Q: The target is NifT/FixU, with this sequence: MKITIRKKGDAFEAYVPKKDLEEKVVAMEHPTLWGGWIRLANGWTFQMPDNDPETPLPITVDARKTSGGED

The starting nanobody, numbered sequentially along its chain, is: QVQLQESGGGLVQAGGSLRLSCAASGSISSNYMMGWYRQAPGKEREFVATILWDGSTYYADSVKGRFTISRDNAKNTVYLQMNSLKPEDTAVYYCAVFDLNPRPGRPPYDYWGQGTQVTVSS

This is the structural model for those sequences.
């Protein structure tokens, strides 16, 4: 599933184009967006690909949705 | 382990109101999110509202302005006040708890209740 990550102030937001949904990232497995899971404010969880921690934002990546309401 | 028990569902006329409750028992970390989801027959489960440990709230667009999520910290209980109910709000409503603590190498914990039926008649 494609998601676009952007920095907004001191936080990250995820946009899910397939669902036209934008939600705040409220938790991450690692101190970086990459290589672990992230959790959105609506309860959706994504497994993030590996990437350079200094990767410029915004960026669109393929991420696997692992939990939450809709597929 | 966390156990969730929903209550407050029922039959109500369009335009009416209901208040759902979800009591959480067991061990919950200090960094968590509670929320409500709903599933109508033949449809996928959809997000309704969440409240974070710090009191921040988030709502699905379809319920903004009509539904209010709140929490009683002393009782580990979350509430969903549903106003101006419409027939399309008819669904089984599920309470959920989402652990927000990092757990390297493991998915985060999700805990779900058994659901409570809300039926809105026209």

A: All structures and binding changes here come from computer predictions, not lab measurements.

Q: Is F98W, in CDR3, a predicted upgrade over the starting design?

A: Yes, it's an upgrade. Tryptophan rests against target R39 and G43, as phenylalanine did. The binder's Y37 gains a hydrogen bond to target W44, while its D110 loses a salt bridge to R39, a trade that doesn't clearly explain the gain. This candidate becomes the template, the best design so far and the base for further mutations.

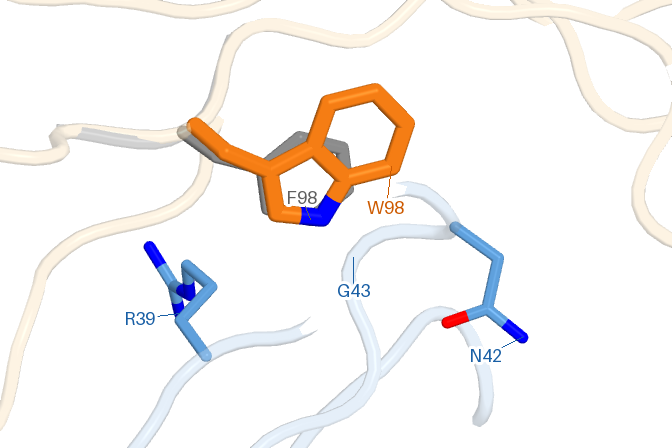
F98W near target R39, N42 and G43, with the old side chain gray, the new one orange and target residues blue. Throughout, dashed lines are the polar contacts of just the one model drawn; the text follows the consensus of the predictions, so the two can differ.

Q: Does T50R/Y58F/D110T hurt predicted binding?

A: Yes, badly, and no reliable pose emerges. In the template's CDR2, T50 hydrogen-bonds to the backbone of target A41, and Y58 lies against target K24 and A41. D110 only grazes the target. A long arginine may not fit in threonine's place, but the three effects can't be separated.

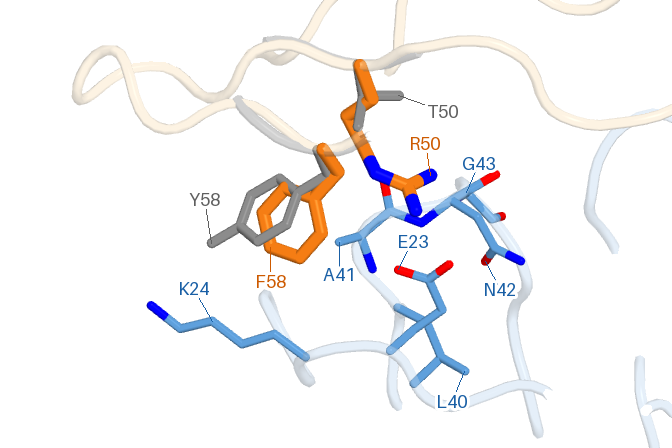
T50R/Y58F overlaid on the template's pose, near target K24, A41 and N42.

Q: Does W98Q/P108I sacrifice predicted binding strength?

A: Yes, a great deal, leaving the complex uncertain. CDR3 gives up both the aromatic ring against target R39 and G43 and the proline against target W37, R39 and T45. Either replacement could be responsible.

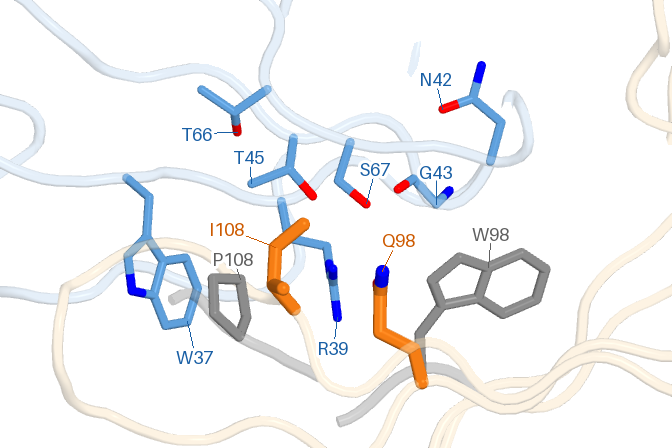
W98Q/P108I overlaid on the template's pose, near target W37, R39, G43 and T45.

Q: Is W98L/P108D a predicted upgrade over the template?

A: No, it's a sideways move, so the template stays. L98 only brushes target R39 and G43, D108 makes no lasting contact, and the binder's Y37, R106 and Y109 lose hydrogen bonds. New contacts may compensate: binder M33 meets target R39, Y58 bonds to target K24, and R103's backbone bonds to target W37.

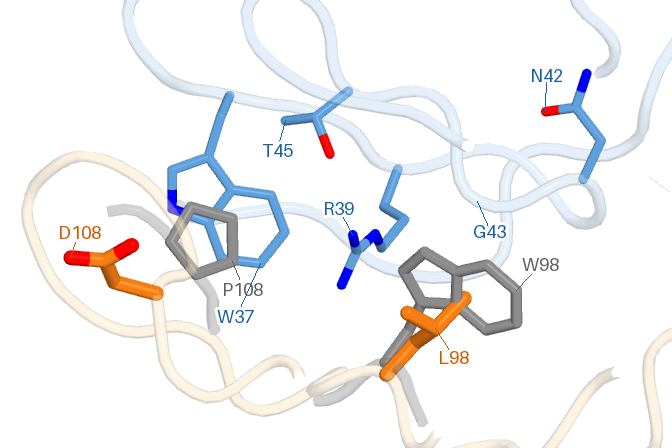
W98L/P108D near target W37, R39, G43 and T45.

Q: Does Y58F alone hurt predicted binding?

A: No, binding is essentially unchanged. The ring still lies against target K24 and A41, suggesting that tyrosine's hydroxyl adds little. The template keeps Y58.

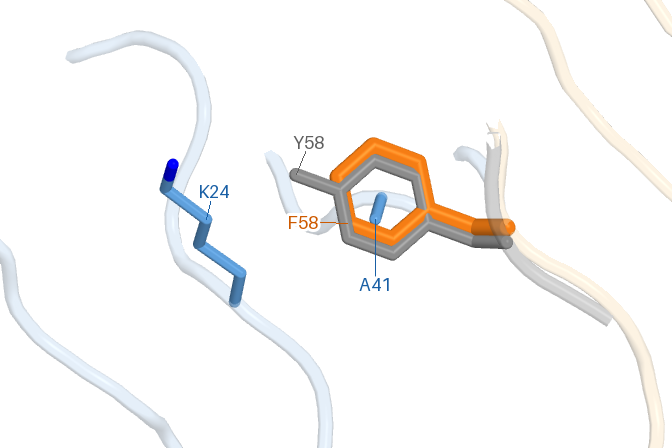
Y58F beside target K24 and A41.

Q: Does Y58F/N101T sacrifice predicted strength?

A: No, strength improves, and this is the new template. F58 keeps the ring's contacts, while CDR3's T101 skims target W37 just as asparagine did. Since Y58F alone is neutral, the gain points to N101T, at least alongside F58. The contacts don't explain it, though a branched threonine might steady the loop.

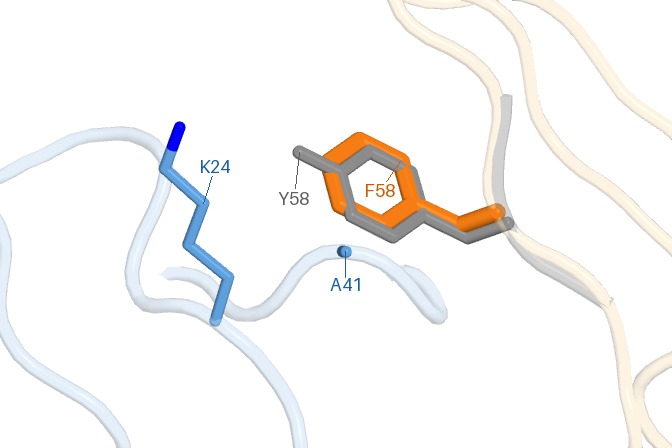
Y58F, from the Y58F/N101T candidate, beside target K24 and A41.

Q: Is L52I/D99M/P104I a predicted upgrade?

A: No, it's a steep downgrade, with no dependable placement on the target. In the template, CDR2's L52 sits against target V26. In CDR3, D99's backbone bonds to target R39, and P104 lightly touches target E29. Altered packing or loop shape could each account for the loss.

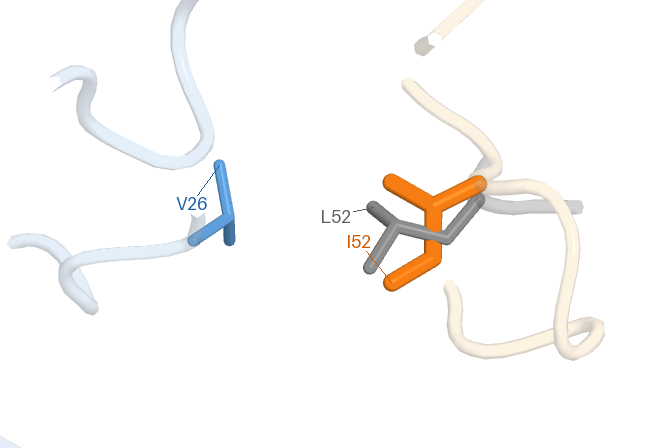
L52I overlaid on the template's pose, beside target V26.

Q: Does M33F, in CDR1, hurt predicted binding?

A: Yes, it hurts. Methionine contacts target V26 and A41, whereas phenylalanine keeps V26 and trades A41 for R39 and G43. CDR3 gains some contacts, including D110's salt bridge to R39, but L100 leaves target V26, and P102 and G105 let go of target E29. The rigid ring seems to displace the loop where flexible methionine accommodates it.

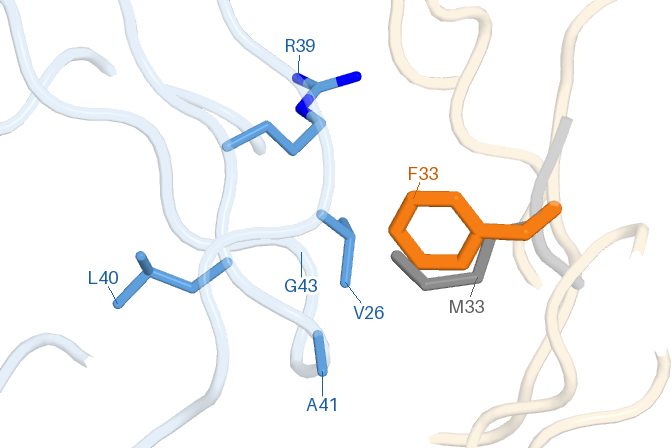
M33F near target V26, R39, A41 and G43.

Q: Does L100I/P102I/G105L sacrifice predicted strength?

A: Yes, severely, and the pose becomes unreliable. These CDR3 positions all touch the target in the template: L100 at V26, A27 and R39, P102 at E29, and G105 through a backbone hydrogen bond to E29. Proline restricts the backbone and glycine permits unusual turns, so replacing both may reshape the loop.

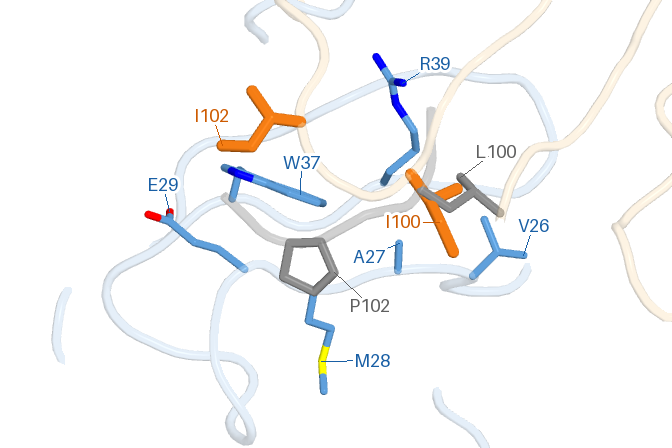
L100I/P102I overlaid on the template's pose, near target V26, A27, E29 and R39.

Q: Is R106Y/P108G/Y109W a predicted upgrade?

A: No, it's a large downgrade, without a convincing complex. The template's R106 and Y109 make backbone hydrogen bonds to target W37 and R39 respectively, with P108 nestled between them. Such bonds depend on loop position, which a flexible glycine and two new aromatic side chains could disturb.

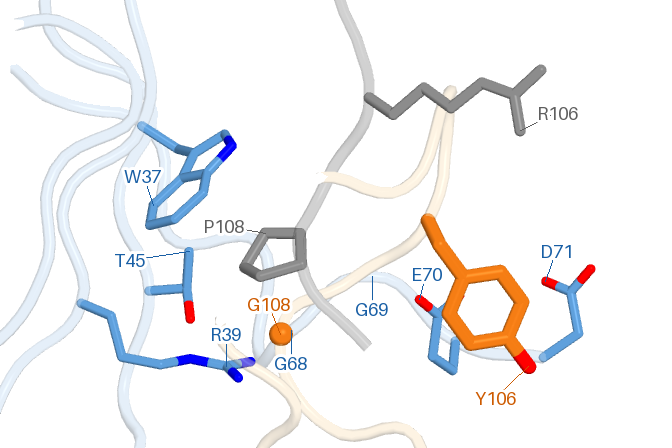
R106Y/P108G overlaid on the template's pose, near target W37, R39 and T45.

Q: Does F58I hurt predicted binding?

A: Yes, it does. Isoleucine keeps the contact with target A41 but loses K24, and a new contact between binder M33 and target R39 doesn't make up for it. A flat ring, whether tyrosine or phenylalanine, probably covers lysine's long hydrocarbon stem better.

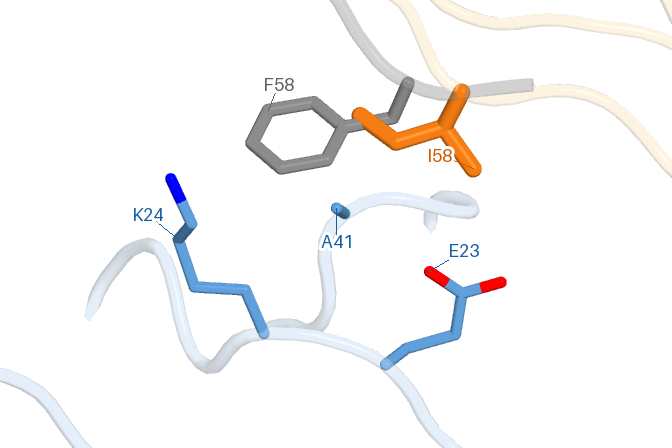
F58I near target E23, K24 and A41.

Q: Does P108T/Y109K sacrifice predicted strength?

A: Yes, heavily, and no trustworthy pose remains. This alters the proline against target W37, R39 and T45, and the residue whose backbone bonds to R39. Lysine might be repelled by that arginine. Losing proline needn't be the whole cause, since W98L/P108D is tolerated.

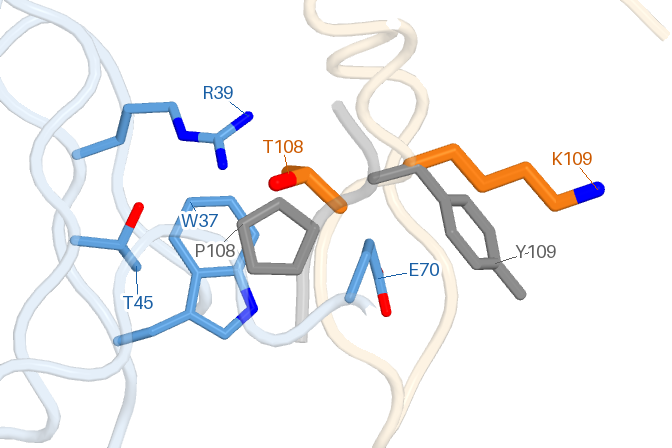
P108T/Y109K overlaid on the template's pose, near target W37, R39 and T45.

Q: Is Y32H/W53I/W98L a predicted upgrade?

A: Yes, it's an upgrade, and it becomes the template. Neither position 32 in CDR1 nor 53 in CDR2 makes steady target contact, before or after. L98 keeps target R39 but drops G43. Binder M33 gains contact with R39 and D110 forms its salt bridge there, while L100 loses target V26 and Y109 loses its backbone bond. Which mutation helps is unclear from this candidate.

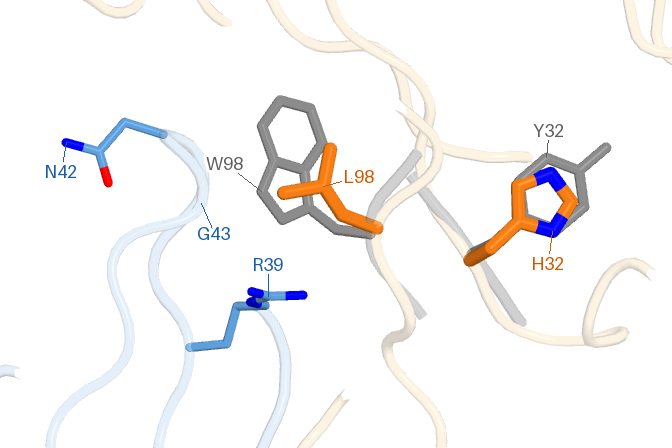
Y32H/W98L, with target R39, N42 and G43.

Q: Does P107I hurt predicted binding?

A: Yes, greatly. This CDR3 proline only grazes target W37, and isoleucine instead contacts target G68. Meanwhile binder M33 loses target A41, and both L98's packing and D99's backbone bond to target R39 disappear. The proline's value probably lies in holding the loop's shape.

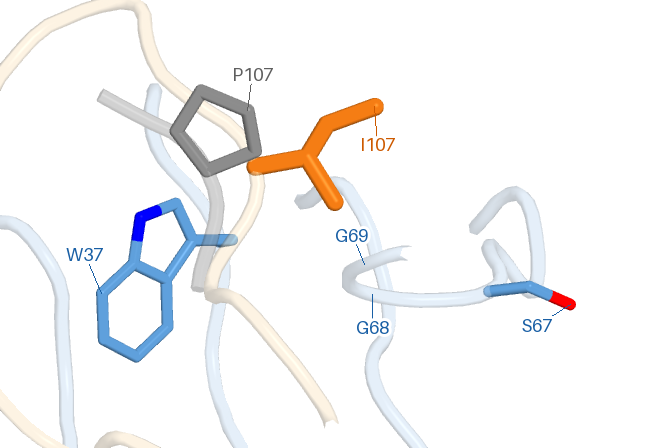
P107I near target W37, S67, G68 and G69.

Q: Does T50L sacrifice predicted strength?

A: Yes, a lot. Threonine hydrogen-bonds to the backbone of target A41, which leucine's side chain cannot do. Leucine leans on target N42 instead, and binder L98 loses target R39. The spot appears to suit a small hydrogen-bond donor.

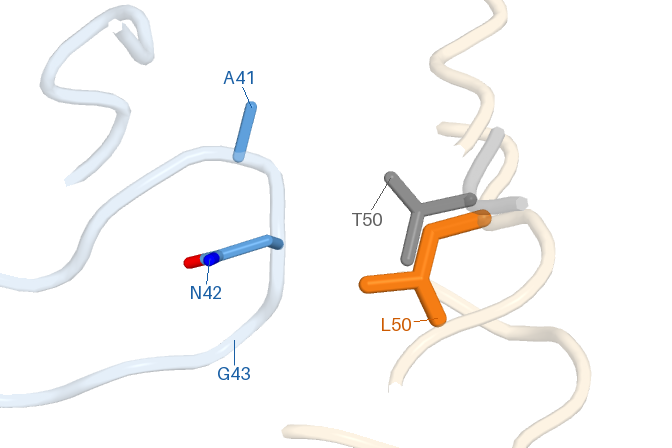
T50L near target A41, N42 and G43.

Q: Is L98W a predicted upgrade?

A: No, it's a sideways move, and L98 stays. Tryptophan regains target G43 and restores the lost L100 and Y109 contacts, but M33's contact and D110's salt bridge with target R39 go. The two arrangements look equivalent, suggesting that the earlier gain comes from Y32H, W53I or both, perhaps indirectly through loop shape.

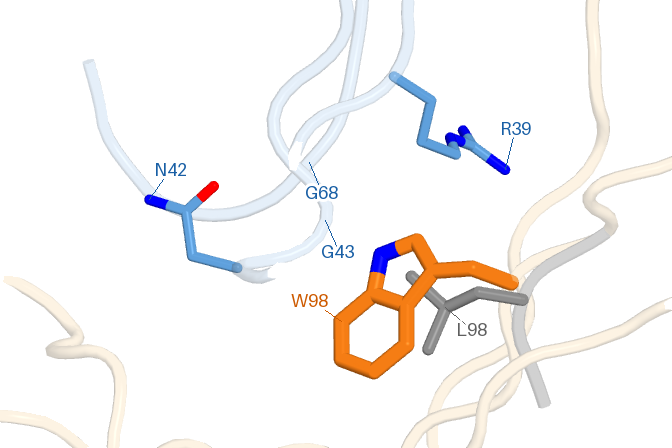
L98W near target R39, N42, G43 and G68.

Q: Does P102S/G105S hurt predicted binding?

A: Yes, sharply, leaving the binder's position in doubt. Both template residues engage target E29, P102 by packing and G105 through its backbone. Even small serines fail as a pair, which suggests that the turn's geometry matters more than bulk.

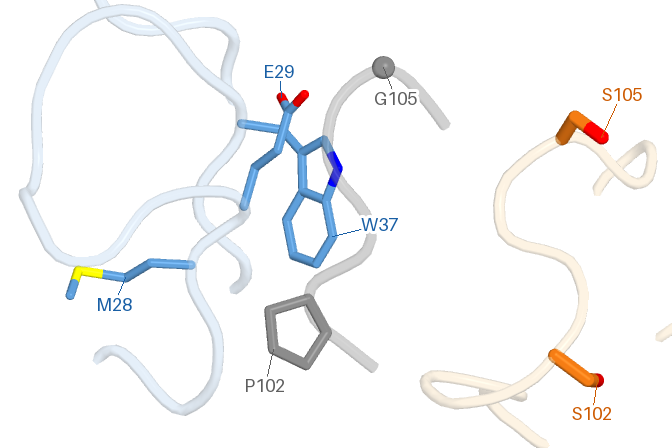
P102S/G105S overlaid on the template's pose, near target M28, E29 and W37.

Q: Does T50D/R103D sacrifice predicted strength?

A: Yes, by a wide margin, with no credible pose. Charged aspartate can't donate a hydrogen bond to target A41's backbone as T50 does. CDR3's R103 only brushes target E29 and W37, but reversing its charge could repel E29. Either mutation may contribute.

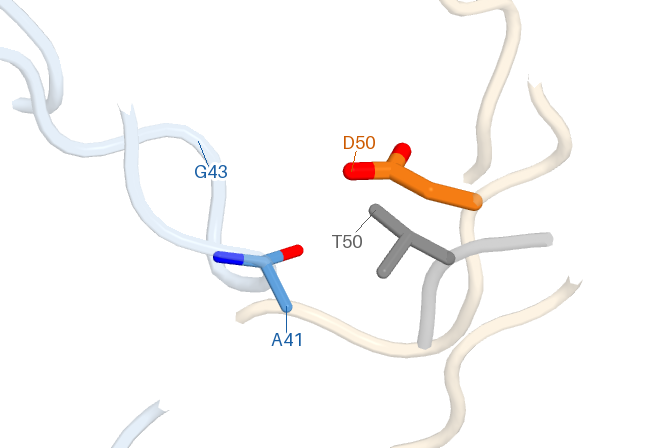
T50D overlaid on the template's pose, near target A41 and G43.

Q: Which design is best overall?

A: The Y32H/W53I/W98L candidate, which differs from the start by Y32H/W53I/Y58F/F98L/N101T. It is predicted to bind far better than the start, with moderate confidence in its interface.

Its sequence is: QVQLQESGGGLVQAGGSLRLSCAASGSISSNHMMGWYRQAPGKEREFVATILIDGSTFYADSVKGRFTISRDNAKNTVYLQMNSLKPEDTAVYYCAVLDLTPRPGRPPYDYWGQGTQVTVSS

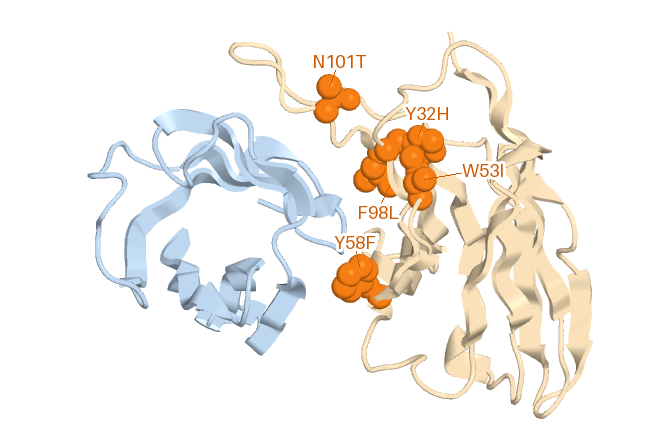
The final complex, with the target pale blue, the binder pale orange and side chains that differ from the start as orange spheres.

Q: What does this target want from a binder?

A: The predictions favor hydrophobic side chains around target V26, A27 and R39: a flexible M33, leucines at 52 and 100, and leucine or tryptophan at 98. They favor an aromatic ring at 58 against target K24, and T50's small hydroxyl for the backbone of target A41. Framework Y37 and F47 meet target N42, though neither is varied here.

CDR3 appears to need its shape, so that the backbones of D99, G105 and R106 can bond to target R39, E29 and W37 respectively. That argues for keeping P107 and the P102 and G105 pair, and for care around P108. D110's salt bridge seems optional. The modelled gains appear to come from position 98 and from residues with little direct contact, T101 and the H32 and I53 pair. Avoid phenylalanine at 33, isoleucine at 58, bulky or charged residues at 50, and substitutions that loosen or reshape CDR3.